# Mutating a nanobody against acyl carrier protein

The surface this nanobody covers is a stretch of helix and neighboring loops, where methionines and leucines lie beside acidic side chains. It belongs to an acyl carrier protein from Alphaproteobacteria. Every structure and binding effect here comes from computation, not experiment.

Target sequence: METVDQEVRSRISAALQEIVGRPVAVADETDIVNDLGLDSLAIMNFVMALEDEYDISMPLDRMAEVQTVGDLVRTIEELRGDSRK

Starting nanobody: DVQLVESGGGLVQAGGSLGLSCAASGTTSIALLMGWYRQAPGKQREMVATSLLGGPLQYADSAKGRFTISRDNAKNTVYLQMNSLKPEDTAVYYCNYLAETSSGRKKVYWGQGTQVTVSS

Here is the predicted structure of the unmutated complex.
């Protein structure tokens, strides 16, 4: 049974493969910029697709903290989660 | 709504120079990302140069050392200075602009393109 964390990771992996245009191995430690060779626009298109998928808005300071797929998963879960702070 | 107006394209002989500019209007936000892309006939659109606010400039290998991107945040304008032009630089050049919408989401806008033709 797939957890919420695994569901998000799965969708991120699929989106990255579509953008890169080739099969890629994606793990939590995968560096989105360095391991995948994406330019700034490709990364931003990827982020915009995730914003639409999860109905979230990703602040720039949170984007600056994201380096790996694991970071991105945690950030999406936090942005989808409780915002009562 | 955001509108992008490119200018500076034209016909130039190999070895020559052109300066492109692109002004964004209809937004109060400073662009996070502005850039230049190009598309030659029968090819996919490719990155030429991008400027990330607070971050590094990026250049395609084919542009390094010959092209310079710069931006004027006060005017929401991005520039591309192209030197030592080659016939393979012939393409329609597009600027783009990434801004936040009123909903806090991000959106990429594209210009209509300006033709650059480099004759040998």
């Amino acid at each position: 049974m797939e957890t919420v964390d695994q569901e998000v990771r799965s969708r991120i992996s699929a989106a990255l493969q579509e953008i890169v245009g080739r099969p890629v191995a994606v793990a939590d430690e995968t560096d989105i910029v360095n391991d995948l060779g994406l330019d700034s626009l490709a990364i931003m298109n990827f982020v915009m697709a995730l914003e639409d998928e999860y109905d979230i808005s990703m602040p720039l300071d949170r984007m600056a903290e994201v380096q790996t797929v694991g970071d991105l998963v945690r950030t999406i879960e936090e942005l989808r989660g409780d915002s009562r702070k | 709504d955001v509108q992008l107006v490119e200018s500076g394209g034209g016909l130039v002989q190999a070895g020559g120079s052109l300066g492109l500019s692109c002004a964004a209007s209809g937004t109060t936000s400073i662009a996070l990302l502005m850039g230049w892309y190009r598309q030659a006939p029968g090819k996919q659109r490719e990155m030429v140069a991008t400027s990330l606010l607070g971050g590094p400039l990026q250049y395609a290998d084919s542009a390094k050392g010959r092209f310079t991107i710069s931006r004027d945040n006060a005017k929401n304008t991005v520039y591309l200075q192209m030197n030592s032009l080659k016939p393979e630089d012939t393409a329609v050049y597009y600027c783009n602009y990434l801004a936040e919408t009123s909903s806090g989401r991000k959106k990429v806008y594209w210009g209509q393109g300006t033709q650059v033709t480099v004759s040998s």

Residues are numbered sequentially along each chain, without an antibody numbering scheme. Each mutant is built on and compared with the best design so far, called the reference.

## 1. L33I + L53V + G55R + K106F

For L33I + L53V + G55R + K106F, the predicted binding verdict is strongly favorable, and this mutant becomes the reference.

In CDR1, position 33 shifts from the target's Ser40 and Leu41 to Ile43 and Met44. Two CDR2 positions gain steady contacts: Val53 meets target Ala64, while Arg55 forms a salt bridge with Asp31, lies against Val33 and hydrogen-bonds to Gln67. In CDR3, Phe106 gives up lysine's salt bridge to target Glu51 but rests against Val47, Met58 and Leu60. The broader footprint may explain the gain, though no mutation can be credited alone.

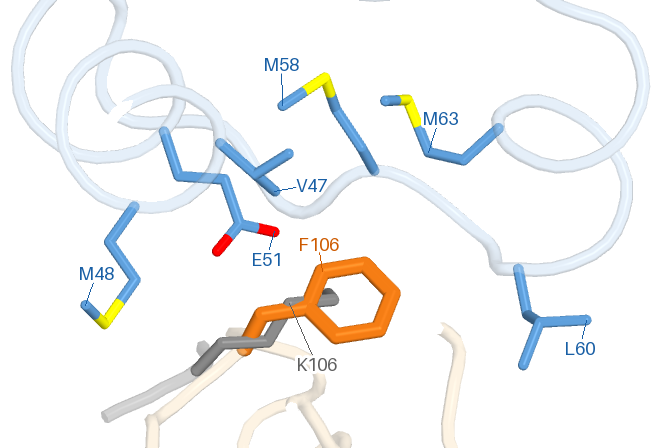
K106F near Val47, Glu51, Met58 and Leu60, with the old side chain gray, the new one orange and target residues blue. These views use one predicted model apiece and draw its polar contacts as dashes; the text goes by what most predictions agree on, which may be fewer bonds.

## 2. E100P + F106L

The binder bearing E100P + F106L is predicted to stick less well than the reference, which stays.

In CDR3, Pro100 loses glutamate's hydrogen bond to the target's Leu60 backbone. Leu106 still meets target Glu51 but leaves Val47, Met58 and Leu60. A plausible cost is that leucine surrenders the ring's contacts without offering a polar group in exchange.

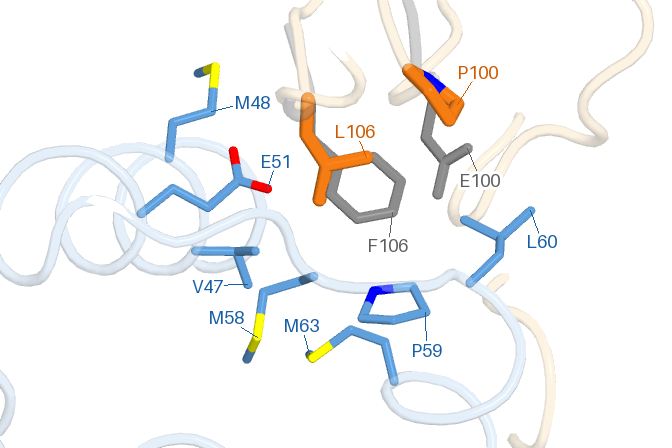
F106L and E100P near target Val47, Glu51, Met58 and Leu60.

## 3. L32M + S103Q + G104D + R105Q

L32M + S103Q + G104D + R105Q makes modelled binding far worse, with no reliable complex to inspect.

In the reference, Leu32 touches target Met63, while Ser103 and Gly104 only graze the surface. Arg105 forms salt bridges with target Asp52 and Asp55 and hydrogen-bonds to Ser57 and the Ile56 backbone. Removing its charge while adding an aspartate next door probably suits this acidic patch poorly.

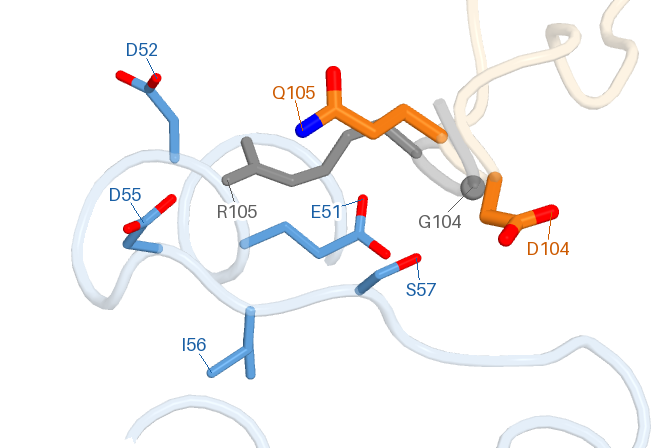
R105Q and G104D beside target Glu51, Asp52, Asp55 and Ser57.

## 4. I30E + L52I

I30E + L52I is a predicted affinity-enhancing change and becomes the new reference.

Glu30 in CDR1 rests on target Leu60, as isoleucine did. Ile52 in CDR2 brushes target Val33, like the leucine before it, and now also Ile43. Such small contact differences do not explain the gain.

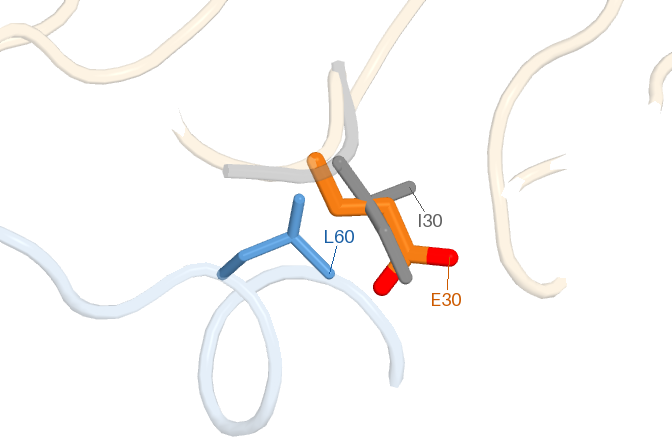
I30E beside target Leu60.

## 5. G54M + N96L + G104S + K107V

G54M + N96L + G104S + K107V is expected to weaken binding greatly, and the model cannot place the binder with confidence.

Of the original residues, only Asn96 makes substantial contact, with target Met44. Gly54, Gly104 and Lys107 skim the surface. Glycine permits backbone shapes that other residues resist, so replacing two may distort the loops.

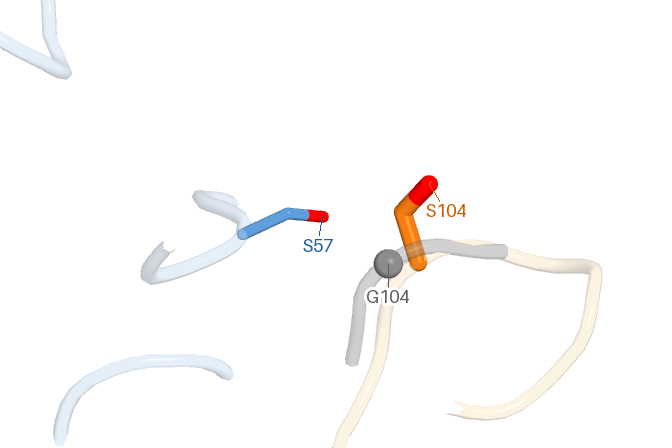
G104S near target Ser57.

## 6. I52P + R105L

Looking at I52P + R105L, the computed verdict is strongly unfavorable, and no dependable binding geometry emerges.

Leucine cannot reproduce Arg105's salt bridges to target Asp52 and Asp55. Ile52 has little contact to lose, but proline there could bend CDR2. Either might be responsible.

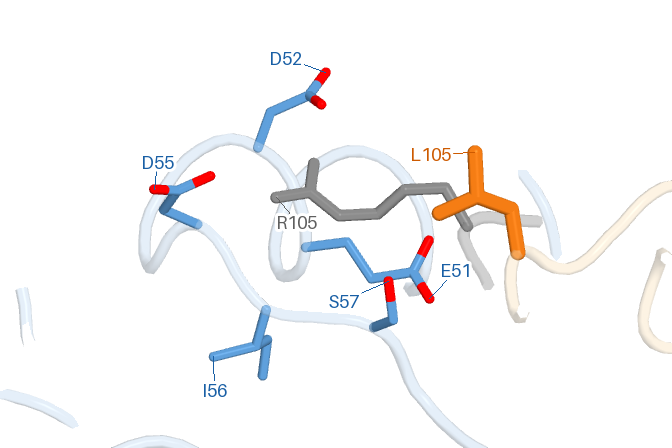
R105L among target Glu51, Asp52, Asp55, Ile56 and Ser57.

## 7. I33L + V53R

With I33L + V53R, the binder is predicted to hold the target far less well than the reference does.

Leu33 keeps target Met44 and adds Ser40, while Arg53 touches Ala64, as valine did. Contacts even appear elsewhere, so they do not account for the drop. A long, charged side chain may be uncomfortable against a small nonpolar alanine.

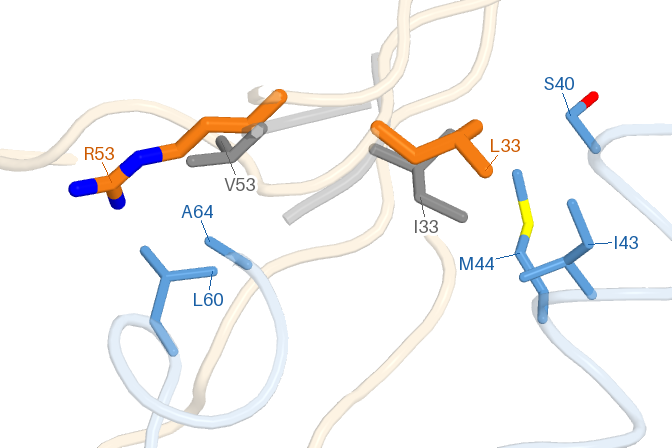
I33L and V53R near target Ser40, Met44 and Ala64.

## 8. V53L + E100L

V53L + E100L makes the binder far weaker in the prediction, leaving its placement uncertain.

In the reference, Val53 meets target Ala64, and Glu100 lies along Pro59 and Leu60, hydrogen-bonding to the Leu60 backbone. Leucine at 53 is a modest enlargement. Leucine at 100 puts a bulky nonpolar group by a polar backbone site, making it the likelier problem.

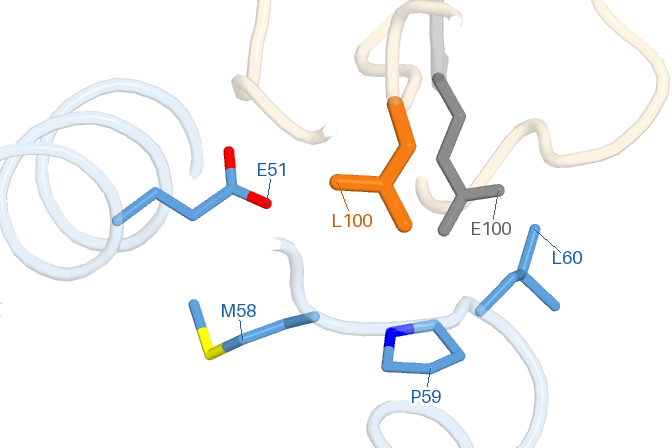
E100L, laid onto the earlier design's pose, near target Pro59 and Leu60.

## 9. L32V + L98T + G104D + F106Y

The L32V + L98T + G104D + F106Y variant sharply reduces predicted affinity and yields no trustworthy complex.

The reference's Leu32 covers target Leu60 and Met63, and its Leu98 covers Met44, Val47 and Met48. Shorter side chains may leave these greasy spots poorly filled. Asp104 also brings negative charge near target Glu51, and Tyr106 adds a hydroxyl to a ring with largely nonpolar neighbors.

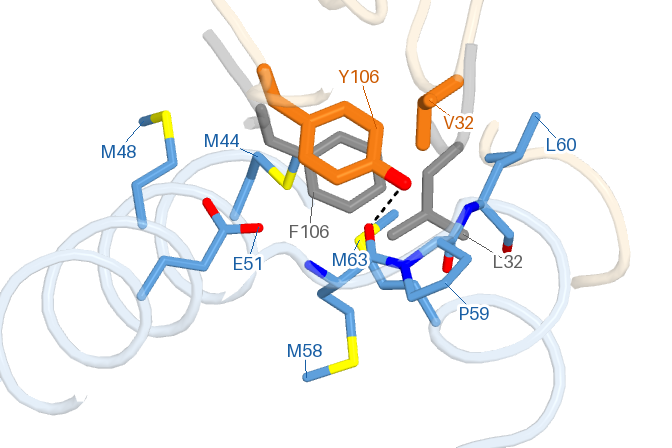
F106Y and L32V near target Met44, Glu51, Met58, Leu60 and Met63.

## 10. A31E + N96D

A31E + N96D is expected to weaken binding severely, with no convincing docked arrangement.

The binder's Ala31 only brushes target Leu60, while Asn96 lies against Met44. Both mutations add negative charge facing an acidic protein. Aspartate is nearly asparagine's shape, but burying its charge against methionine could be costly.

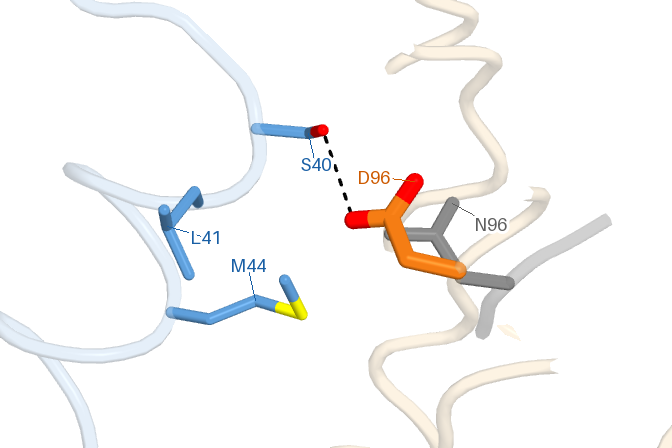
N96D near target Ser40, Leu41 and Met44.

## 11. E30I + R55H + L98V + R105K

The predicted verdict on E30I + R55H + L98V + R105K is strongly unfavorable, and the binding mode is unresolved.

Position 30 reverts to isoleucine beside target Leu60. Mostly neutral histidine is unlikely to keep Arg55's salt bridge to target Asp31, and Val98 has less reach toward Met44, Val47 and Met48. Lys105 keeps the charge but lacks arginine's broad hydrogen-bonding head. The effects cannot be separated.

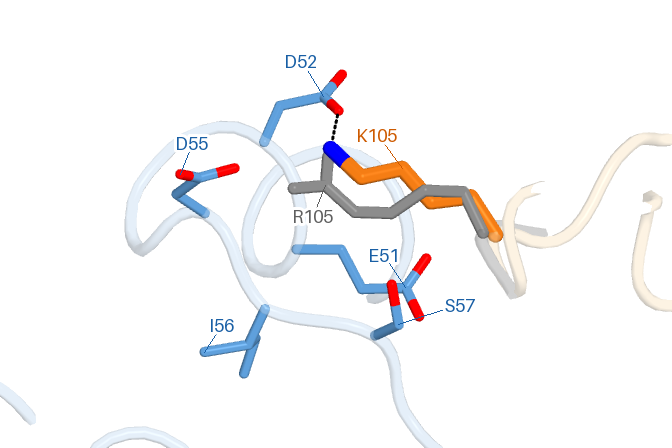
R105K beside target Asp52, Asp55, Ile56 and Ser57.

## 12. E30R + Q58K + Y97G + L98Y

The binder bearing E30R + Q58K + Y97G + L98Y is predicted to stick far worse, and its position is unreliable.

Arg30 reverses the charge beside target Leu60, and Tyr98 brings a hydroxyl toward the nonpolar patch around Met44. The binder's Gln58 and Tyr97 have only glancing contacts, but stripping Tyr97 to glycine could loosen the base of CDR3.

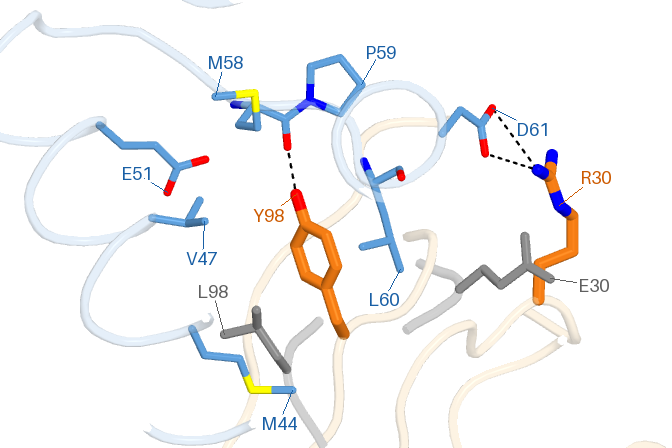
L98Y and E30R near target Met44, Val47, Leu60 and Asp61.

## 13. L98Q + E100H + G104F + R105Y

L98Q + E100H + G104F + R105Y makes computed binding far worse, again without a credible complex.

Gln98 puts an amide where leucine met the target's methionines, His100 replaces a hydrogen-bond partner of the Leu60 backbone, and Phe104 adds bulk in place of glycine. Tyr105 cannot form arginine's salt bridges. Any of these could unsettle CDR3.

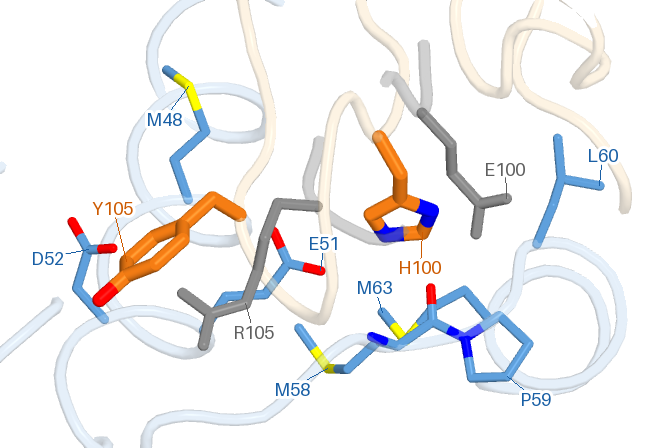
R105Y and E100H, laid onto the earlier design's pose, near target Glu51, Asp52, Pro59 and Leu60.

## 14. E30S + L98F

E30S + L98F is roughly affinity-neutral in the prediction, so the reference stays.

Ser30 retains only a light touch on target Leu60. Phe98 covers Met44, Val47 and Met48, just as leucine does, while the binder's Phe106 trades target Val47 for Met63. Position 98 apparently accepts a larger side chain that remains fully nonpolar.

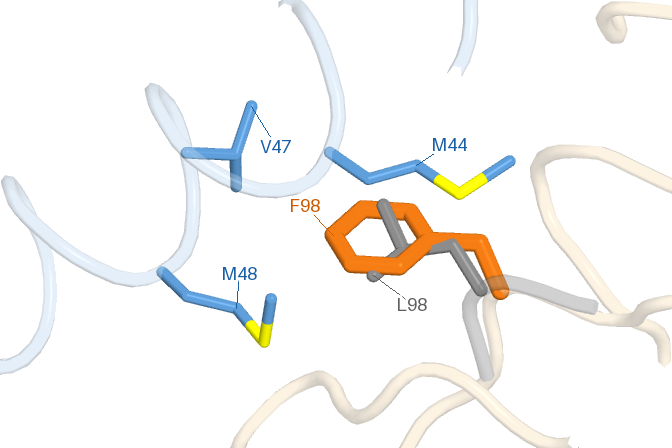
L98F against target Met44, Val47 and Met48.

## 15. V53L + R55Y

V53L + R55Y is expected to leave binding about as is, and neither mutation is kept.

Leu53 holds target Ala64 and also reaches Leu60. Tyr55 replaces the salt bridge to target Asp31 with a hydrogen bond, preserving the contacts with Val33 and Gln67. Reach and hydrogen bonding may therefore matter more than charge here. Leu53 being tolerated also strengthens the suspicion of Leu100 in mutant 8.

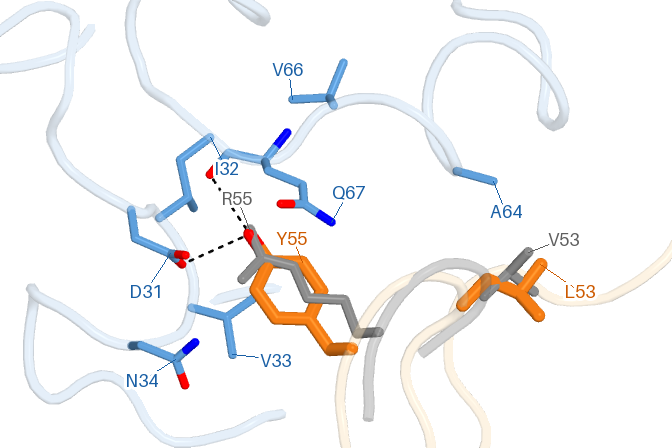
R55Y and V53L near target Asp31, Val33, Ala64 and Gln67.

## 16. E100P + F106N

For E100P + F106N, the predicted verdict is favorable, and this mutant becomes the reference.

Pro100 again has no steady contact. Asn106 gives up the ring's nonpolar contacts but keeps the backbone hydrogen bond to target Glu51, adding hydrogen bonds to the Glu51 side chain and the Met58 backbone. Elsewhere, the binder's Tyr37 gains a hydrogen bond to target Asp39 and Val53 reaches Leu60 and Met63, while Arg105 loses its bond to Ser57.

Mutant 2 paired the same proline with Leu106 and fared worse. That points to asparagine's polar contacts, although the two backgrounds also differ at positions 30 and 52.

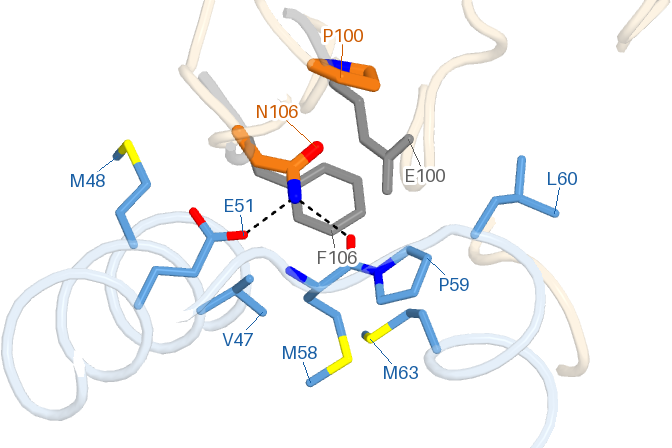
F106N and E100P near target Glu51, Met58, Pro59 and Leu60.

## What this target wants

Mutant 16 is the best design overall, with a confidently modelled interface and far better predicted binding than the start. It carries I30E + L33I + L52I + L53V + G55R + E100P + K106N.

Final nanobody: DVQLVESGGGLVQAGGSLGLSCAASGTTSEALIMGWYRQAPGKQREMVATSIVGRPLQYADSAKGRFTISRDNAKNTVYLQMNSLKPEDTAVYYCNYLAPTSSGRNKVYWGQGTQVTVSS

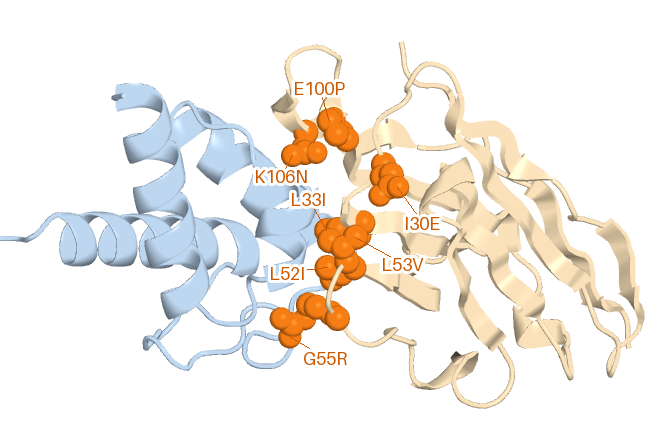
The final complex, with the target pale blue, the binder pale orange and side chains that differ from the start as orange spheres.

The predictions favor a nonpolar center. Binder Ile33, Leu98 and Val108 cover the helix around target Met44, with phenylalanine tolerated at 98. Binder Leu32 and Val53 cover the patch formed by Leu60, Met63 and Ala64. Framework Tyr37 and Trp110 flank target Leu41.

Around that center, they favor polar partners: binder Arg105 for target Asp52 and Asp55, Asn106 for Glu51 and the Met58 backbone, and arginine or tyrosine at 55 for Asp31 and Gln67.

They disfavor replacing the binder's Arg105 or Gly104, shortening Leu98 or making it polar, and placing charge at 53 or 96. Each of these appears only alongside other mutations, so the warnings remain inferences.